Antibody variants against an AlpA family phage regulatory protein

The target is an AlpA family phage regulatory protein from Aeromonas: MPKNEARIDSHNLLPAEGYVRAKVLAPMLGIAVVTLWRWAAVGKLPPPVKLSERVTAWRAEDIRKWINAQGQAA

The starting antibody Fv, numbered sequentially along each chain (H: heavy, L: light; target residues have no prefix), is: VH: EVQLVQSGAEVKKPGSSVKVSCKASGYGSNLGNIHWVRQAPGQGLEWIGEIMAVFDRTKYNQKFKDRATLTVDKSTSTAYMELSSLRSEDTAVYYCARFFLLRGSLAMLVWGQGTLVTVSS VL: DIQMTQSPSSVSASVGDRVTITCKASQSVYDLLAWYQQKPGKSPKLLIYKIGNRASGVPSRFSDSGSGTDFTLTISSLQPEDFATYFCQQSAYREDTFGGGTKVEIK

In silico complex, binder last:
């Protein structure tokens, strides 16, 4: 079953709590890392959180809400 | 699945405002990410803006940012598009559409039936 | 903002013809392009997204190609139900800009 045709199961693919970095998030969504950052910059994704000077990540809960809000084709 | 049902056709005078509704129904009937698109008679599709109810975020086409207002009522799963200072060139069919995540892309898989707004002097 | 230019604005064709529609972006939209079909009096319907991904139920005679700024939609053998207007849309940037549309008419 191709990953992009299956529903994204955010409960199984994201940590229950905490943060997810671009390196993990982009392949989960089926996009390139550069697309992920561009989408964040232009407001297509929830805004990431700067955890430190060198670490920027997304709240897992925000990504889960975003996936659910988009809907997924069967 | 999710269906989007829009309010009925409206006839308006120049200078007035119109508010079009778009109600989500069906399985998983939260609104999600609602986009508004219009189509003037014989013309193409023009993106007006987007509202992400979950994050209270709106985005507007710069052409419309001073006249369009997108809102939602989460309790009724209804999105609204209000366009003010209407002109005759605002005569169009107005669509709401919901974005879906499709293989790493966002696209408008579900569309409302459209609402004709006629502005005549 | 991104300008999306479709050509031709209309094409007259017969059942069985190969039809090609082009879409040009004013700057790169990468592969983040979608195609929609719209029949008179109806809402648009998604055909293809992210180059090469047909939506569920879309026949294989519909295909697309391109990257960056130049894209094409091809109908390899036009069927009676394919007479409609076709739109491209980019989703790479802030605004989700549509092309002007291409009407495919019976010759």

All structures and effects on binding here are computed rather than measured, and they may be mistaken.

What does L:A92G do in CDR-L3? The predicted effect is neutral, and the starting design remains the incumbent, the best so far. L:A92 hydrogen-bonds to R38 through its backbone. Glycine could do the same, which may explain the tolerance, but the mutant's position on the target is uncertain.

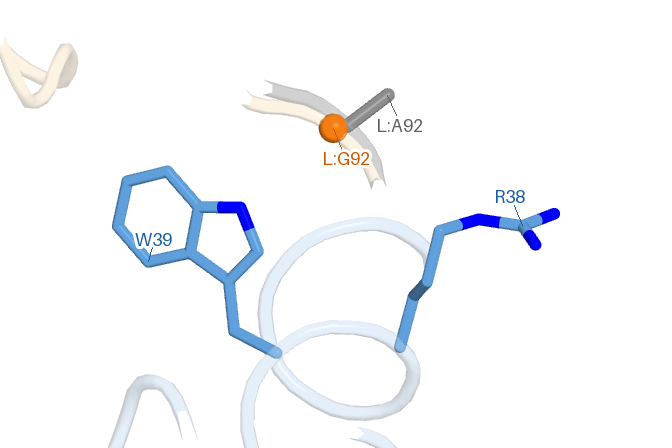
L:A92G beside R38 and W39, with the old side chain gray, the new one orange and target residues blue. Only one of the repeated predictions is pictured each time, with dashes for its possible hydrogen bonds; a bond that most other predictions lack is treated as absent in the text.

How does H:L106P fare in CDR-H3? It is computed to be unfavorable and is dropped. The leucine lies against W39, K44, W66 and Q70. Proline has less reach and constrains the backbone, so it probably fits this partly aromatic surface poorly, though no reliable model of the bound mutant is available.

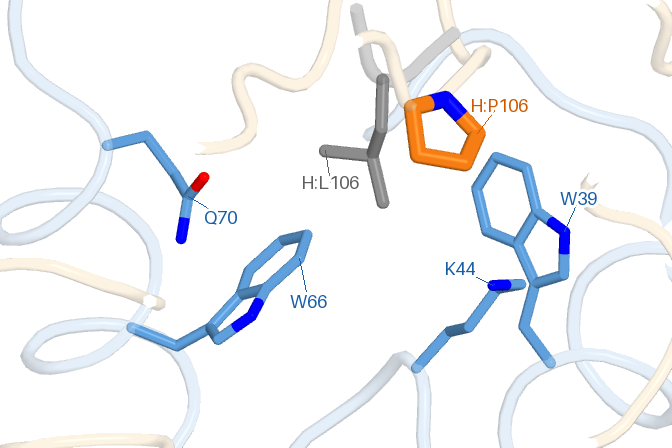
H:L106P with target residues W39, K44, W66 and Q70.

What follows from H:L101I/L:S91R? The predicted effect is negative, so the incumbent stays. H:L101 rests against I8 and W66 and makes a main-chain hydrogen bond with G71, while L:S91 has a backbone hydrogen bond to W39. Isoleucine branches closer to the backbone and arginine is much larger than serine, so either might disturb the fit. The mutant cannot be placed with confidence, and neither replacement can be singled out.

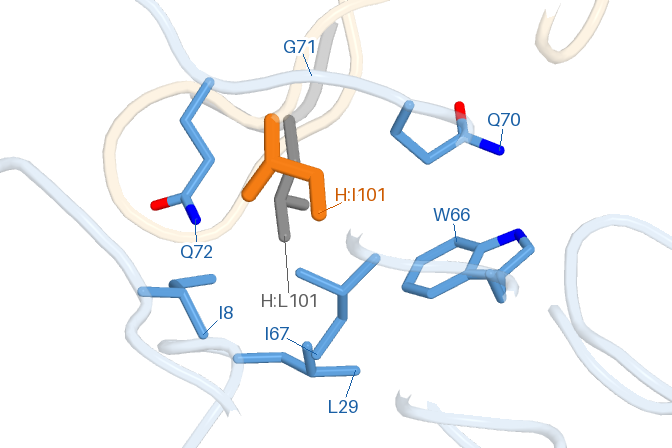
H:L101I among I8, L29, W66, I67, Q70, G71 and Q72.

Does H:S105R make a difference? The prediction is essentially unchanged, and serine is kept. Serine only brushes W39, and arginine extends that light contact to G30 and I31. Elsewhere, the main-chain bonds from H:N33 to A69 and from H:G104 to L29 disappear, as does the packing of H:L101 against I8, with no evident net cost.

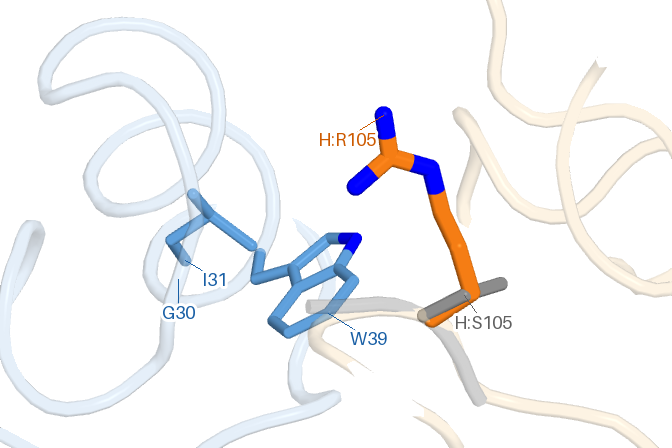
H:S105R near G30, I31 and W39.

What happens with L:L32E in CDR-L1? The predicted effect is positive, and this mutant becomes the incumbent. Leucine simply leans on W39. Glutamate keeps that packing, hydrogen-bonds to W39 and forms a salt bridge with R38, so the gain plausibly comes from matching an acid to a basic patch. H:L101 also gains contact with W39, and L:S91 a backbone hydrogen bond to K44, while H:G104 loses its bond to L29 and H:L106 its packing against W66.

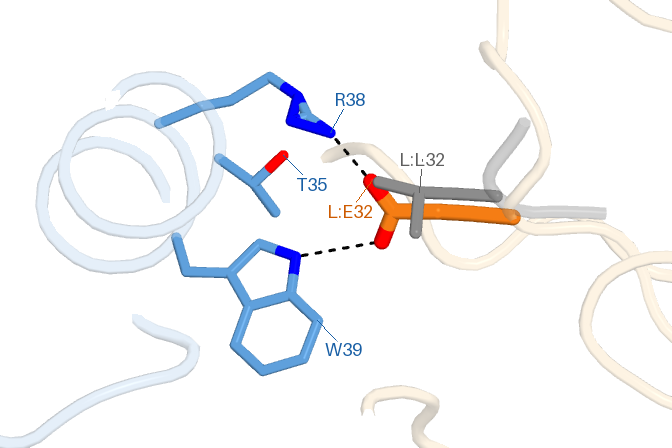
L:L32E alongside T35, R38 and W39.

How does H:F99A/L:D96Y compare? It is computed to be strongly unfavorable and is set aside. H:F99 only grazes K44 and Q70, whereas L:D96 forms a salt bridge with K44 that tyrosine cannot make. Losing that charge pair is a likely cause, but the replacements come together and the mutant has no trustworthy bound structure.

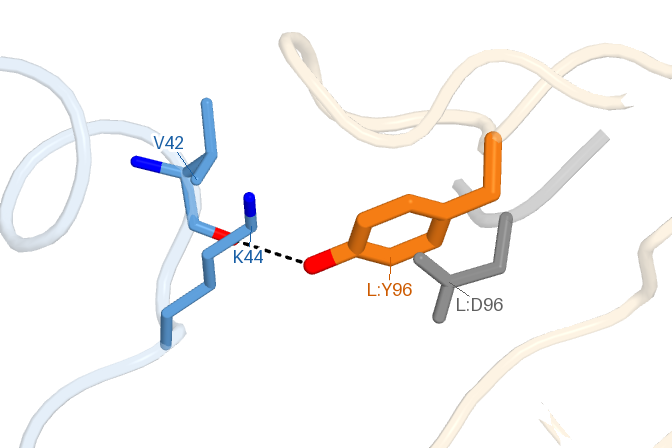
L:D96Y next to V42 and K44.

What is the effect of H:L101F? It is computed to be neutral, so leucine stays. The leucine contacts I8, W39, W66 and Q70 and bonds to the G71 backbone. Phenylalanine retains W39, W66 and Q70 but exchanges I8 and G71 for L29. Meanwhile H:F55 gains packing against K65, and H:K59 loses its bond to V42. Either hydrophobic side chain appears able to cover the tryptophans.

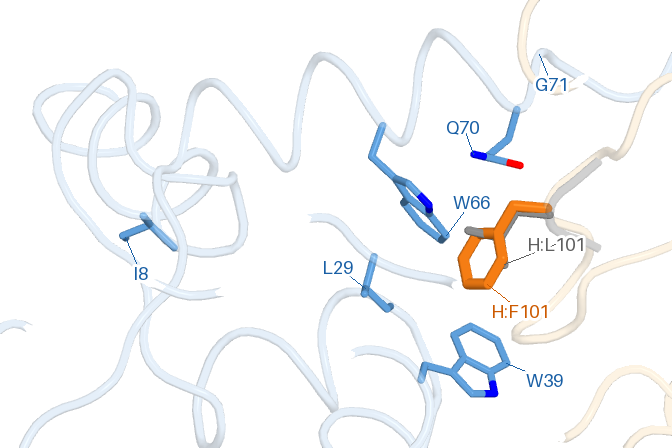
H:L101F with I8, L29, W39, W66, Q70 and G71.

Where does H:F100Q/H:L106W stand? It is predicted to be about level with the incumbent and is not carried forward. At H:100, packing along G71 and Q72 gives way to a hydrogen bond with the Q70 backbone. At H:106, tryptophan keeps W39 and K44 and adds W66 and Q70. H:M52 and H:F55 pick up L45 and P47, respectively, while H:L101 loses W66 and shifts its backbone bond from G71 to Q70. The site seems to have room for a larger ring, although gains and losses may cancel.

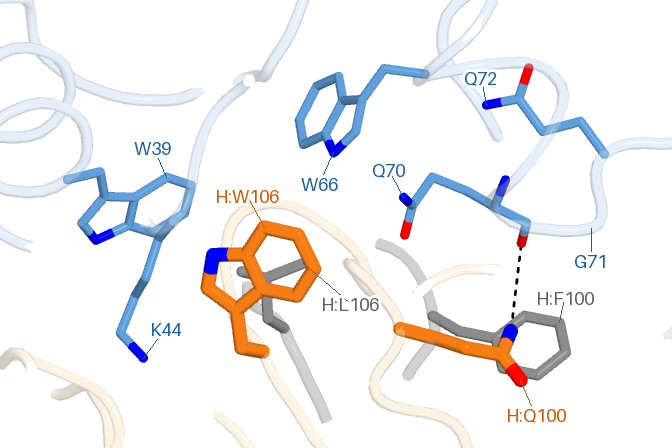
H:F100Q/H:L106W with W39, K44, W66, Q70, G71 and Q72.

What comes of L:E32L/L:D96A? The predicted effect is strongly negative, and both acids are retained. The mutant, whose binding mode is unresolved, lacks the groups that link L:E32 to R38 and L:D96 to K44, along with the glutamate's hydrogen bond to W39. Leucine at L:32 has already ranked below glutamate, and the size of this drop suggests that removing the aspartate adds to the cost.

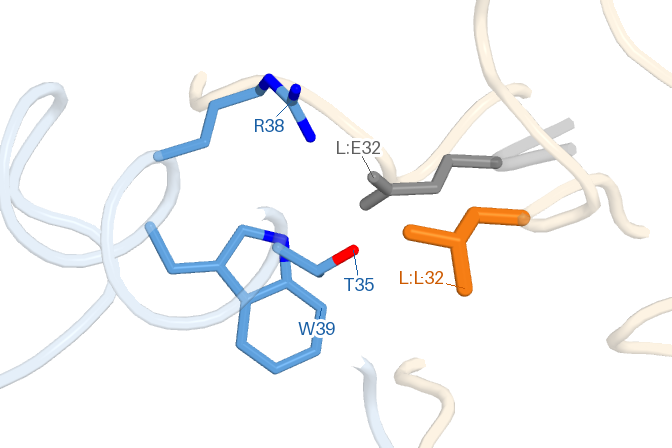
L:E32L beside T35, R38 and W39.

How does the design respond to H:F99T? The replacement is computed to be favorable and joins L:L32E in the incumbent. Phenylalanine skims K44 and Q70, and threonine skims only Q70, so direct contacts do not explain the gain. The smaller residue may let its surroundings settle differently: H:L106 regains W66 and H:R57 meets P47, although the backbone bonds from H:L101 to G71 and from L:Y93 to K44 are lost.

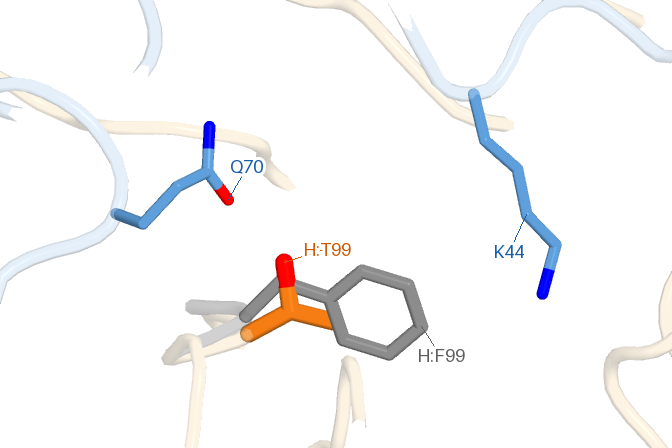
H:F99T near K44 and Q70.

What about H:S105F/L:R94I? The predicted effect is positive, and both replacements enter the incumbent. H:105 makes only glancing contact with W39 before and after. At L:94, isoleucine sits against V42, which arginine hardly reaches, while elsewhere H:R57 loses P47. Pairing a hydrophobic side chain with valine and removing a positive charge near a basic surface could both help, but neither replacement is tested alone.

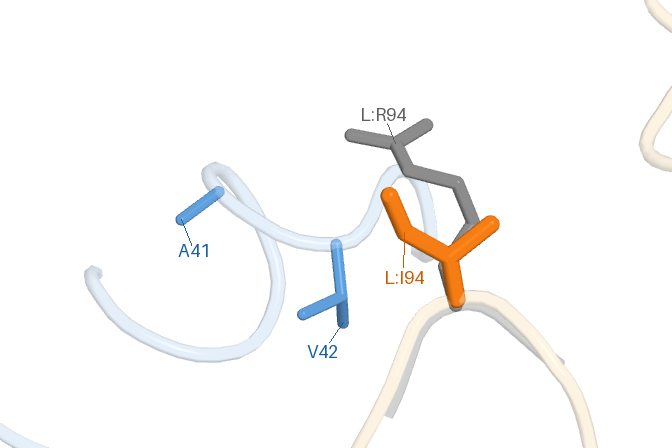
L:R94I next to A41 and V42.

Does L:I94L change anything? The computed effect is neutral, and isoleucine remains. Both isomers nestle against V42, suggesting that this contact depends little on where the hydrophobic side chain branches.

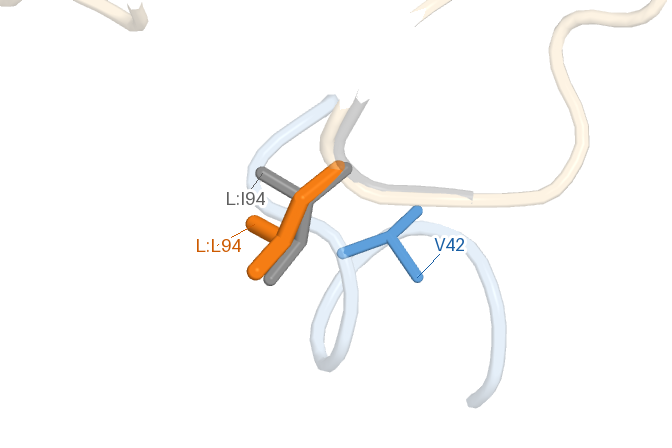
L:I94L beside V42.

How does H:L102W turn out? It is computed to be unfavorable, and the incumbent holds. Leucine scarcely meets A73, whereas tryptophan lies against it. H:R57 also regains P47, and L:S91 gains a hydrogen bond to K44. These added contacts do not account for the decline; perhaps a large ring gets too little burial beside the target's chain end.

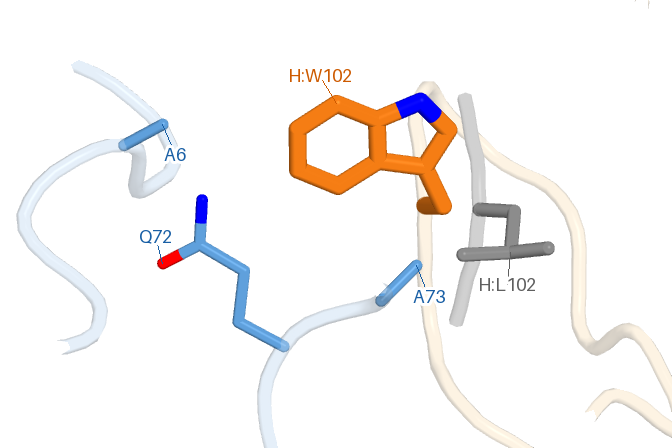
H:L102W with A6, Q72 and A73.

What does H:L106D bring? Its predicted effect is strongly negative, so leucine is kept. The packing against W39, K44 and W66 vanishes, leaving only a faint contact with Q70, and a new hydrogen bond from L:S91 to K44 does not compensate. Aspartate forms no salt bridge with K44 here. A short, charged side chain probably leaves the tryptophans poorly covered and is costly to shield from water.

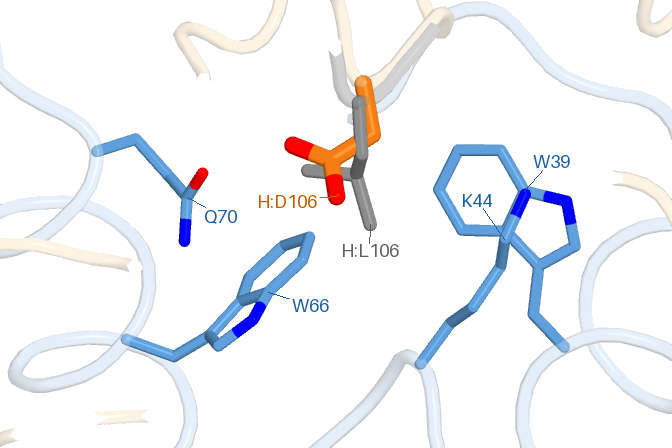
H:L106D among W39, K44, W66 and Q70.

What results from H:M52N/H:L106E? The pair is computed to be highly unfavorable and is not adopted. In the incumbent, H:M52 lies along K44 and H:L106 covers W39, K44 and W66. Both become polar, and the mutant finds no dependable placement. The result fits the idea that H:106 tolerates an acid poorly, though asparagine at H:52 may contribute.

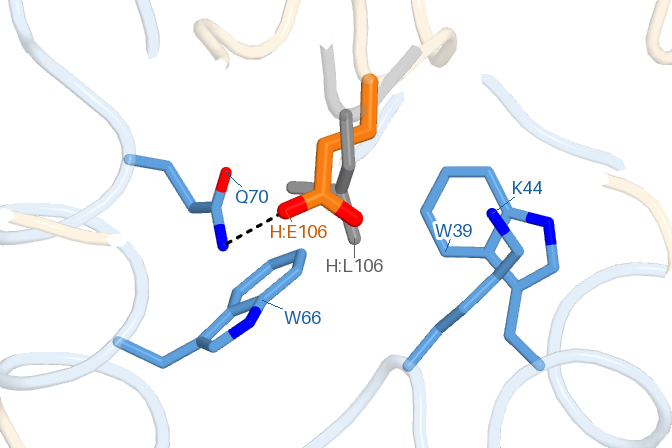
H:L106E with W39, K44, W66 and Q70.

How does H:R57A/H:T99V rank? The predicted effect is negative, leaving the incumbent in place. Arginine hydrogen-bonds to the L45 backbone, while alanine has no consistent target contact. At H:99, a light touch on Q70 gives way to a main-chain bond with G71, and H:L101 bonds there too. However, H:F55 loses D62, H:L101 loses W39, and L:E32 loses the salt bridge it makes with K44 in the incumbent. These losses may outweigh the new bonds, but the two replacements cannot be separated.

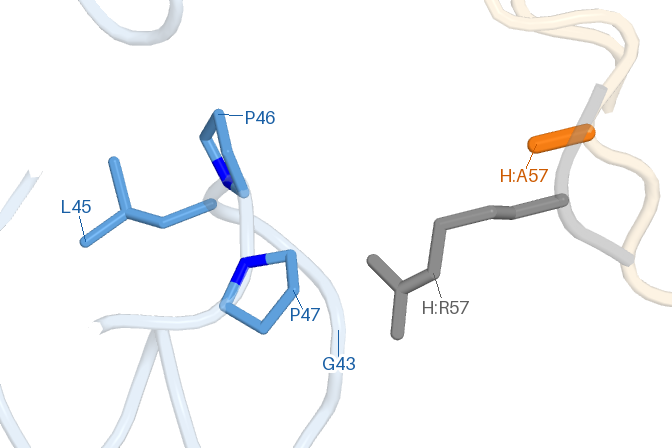
H:R57A near G43, L45, P46 and P47.

Which design ranks best overall? It carries H:F99T/H:S105F/L:L32E/L:R94I and is predicted to be far better than the start, with moderate confidence in its modelled interface. Its sequence is: VH: EVQLVQSGAEVKKPGSSVKVSCKASGYGSNLGNIHWVRQAPGQGLEWIGEIMAVFDRTKYNQKFKDRATLTVDKSTSTAYMELSSLRSEDTAVYYCARTFLLRGFLAMLVWGQGTLVTVSS VL: DIQMTQSPSSVSASVGDRVTITCKASQSVYDELAWYQQKPGKSPKLLIYKIGNRASGVPSRFSDSGSGTDFTLTISSLQPEDFATYFCQQSAYIEDTFGGGTKVEIK

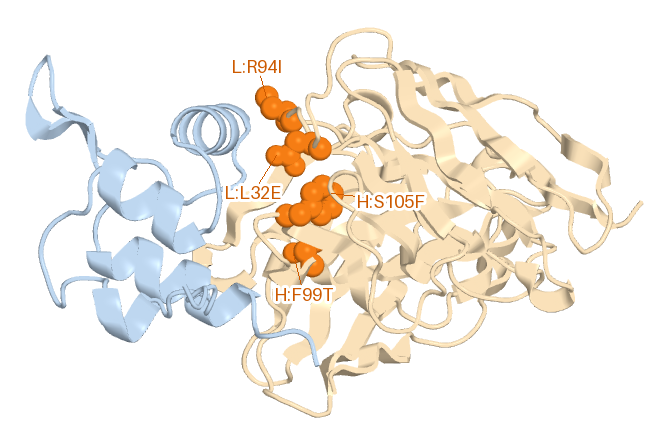
The whole final complex, with the target pale blue, the binder pale orange and side chains that differ from the start as orange spheres.

What does this target want from a binder? The predictions favor hydrophobic cover for W39 and W66 from H:L101 and H:L106. Leucine serves at both, with no clear advantage from phenylalanine at H:101 or from tryptophan at H:106, tested only in a pair. Around this center, H:F55 lies against P46, D62 and W66, H:F100 follows the target's tail, and H:R57, H:K59 and H:R98 hydrogen-bond to its backbone.

On the light chain, the predictions favor acids facing R38 and K44. The clearest case is L:E32, which in the final model bonds to W39 and pairs with K44. L:D96 also seems worth keeping, although it is replaced only in double mutants and its salt bridge is absent from the final model. Threonine is preferred to phenylalanine at H:99, and isoleucine or leucine at L:94 suits V42, in designs that also carry H:F105.

The predictions argue against proline or an acid at H:106, removing the light-chain acids, and tryptophan at H:102. Negative charge appears useful at the basic edge of this site, while the surface formed by W39 and W66 calls for nonpolar side chains.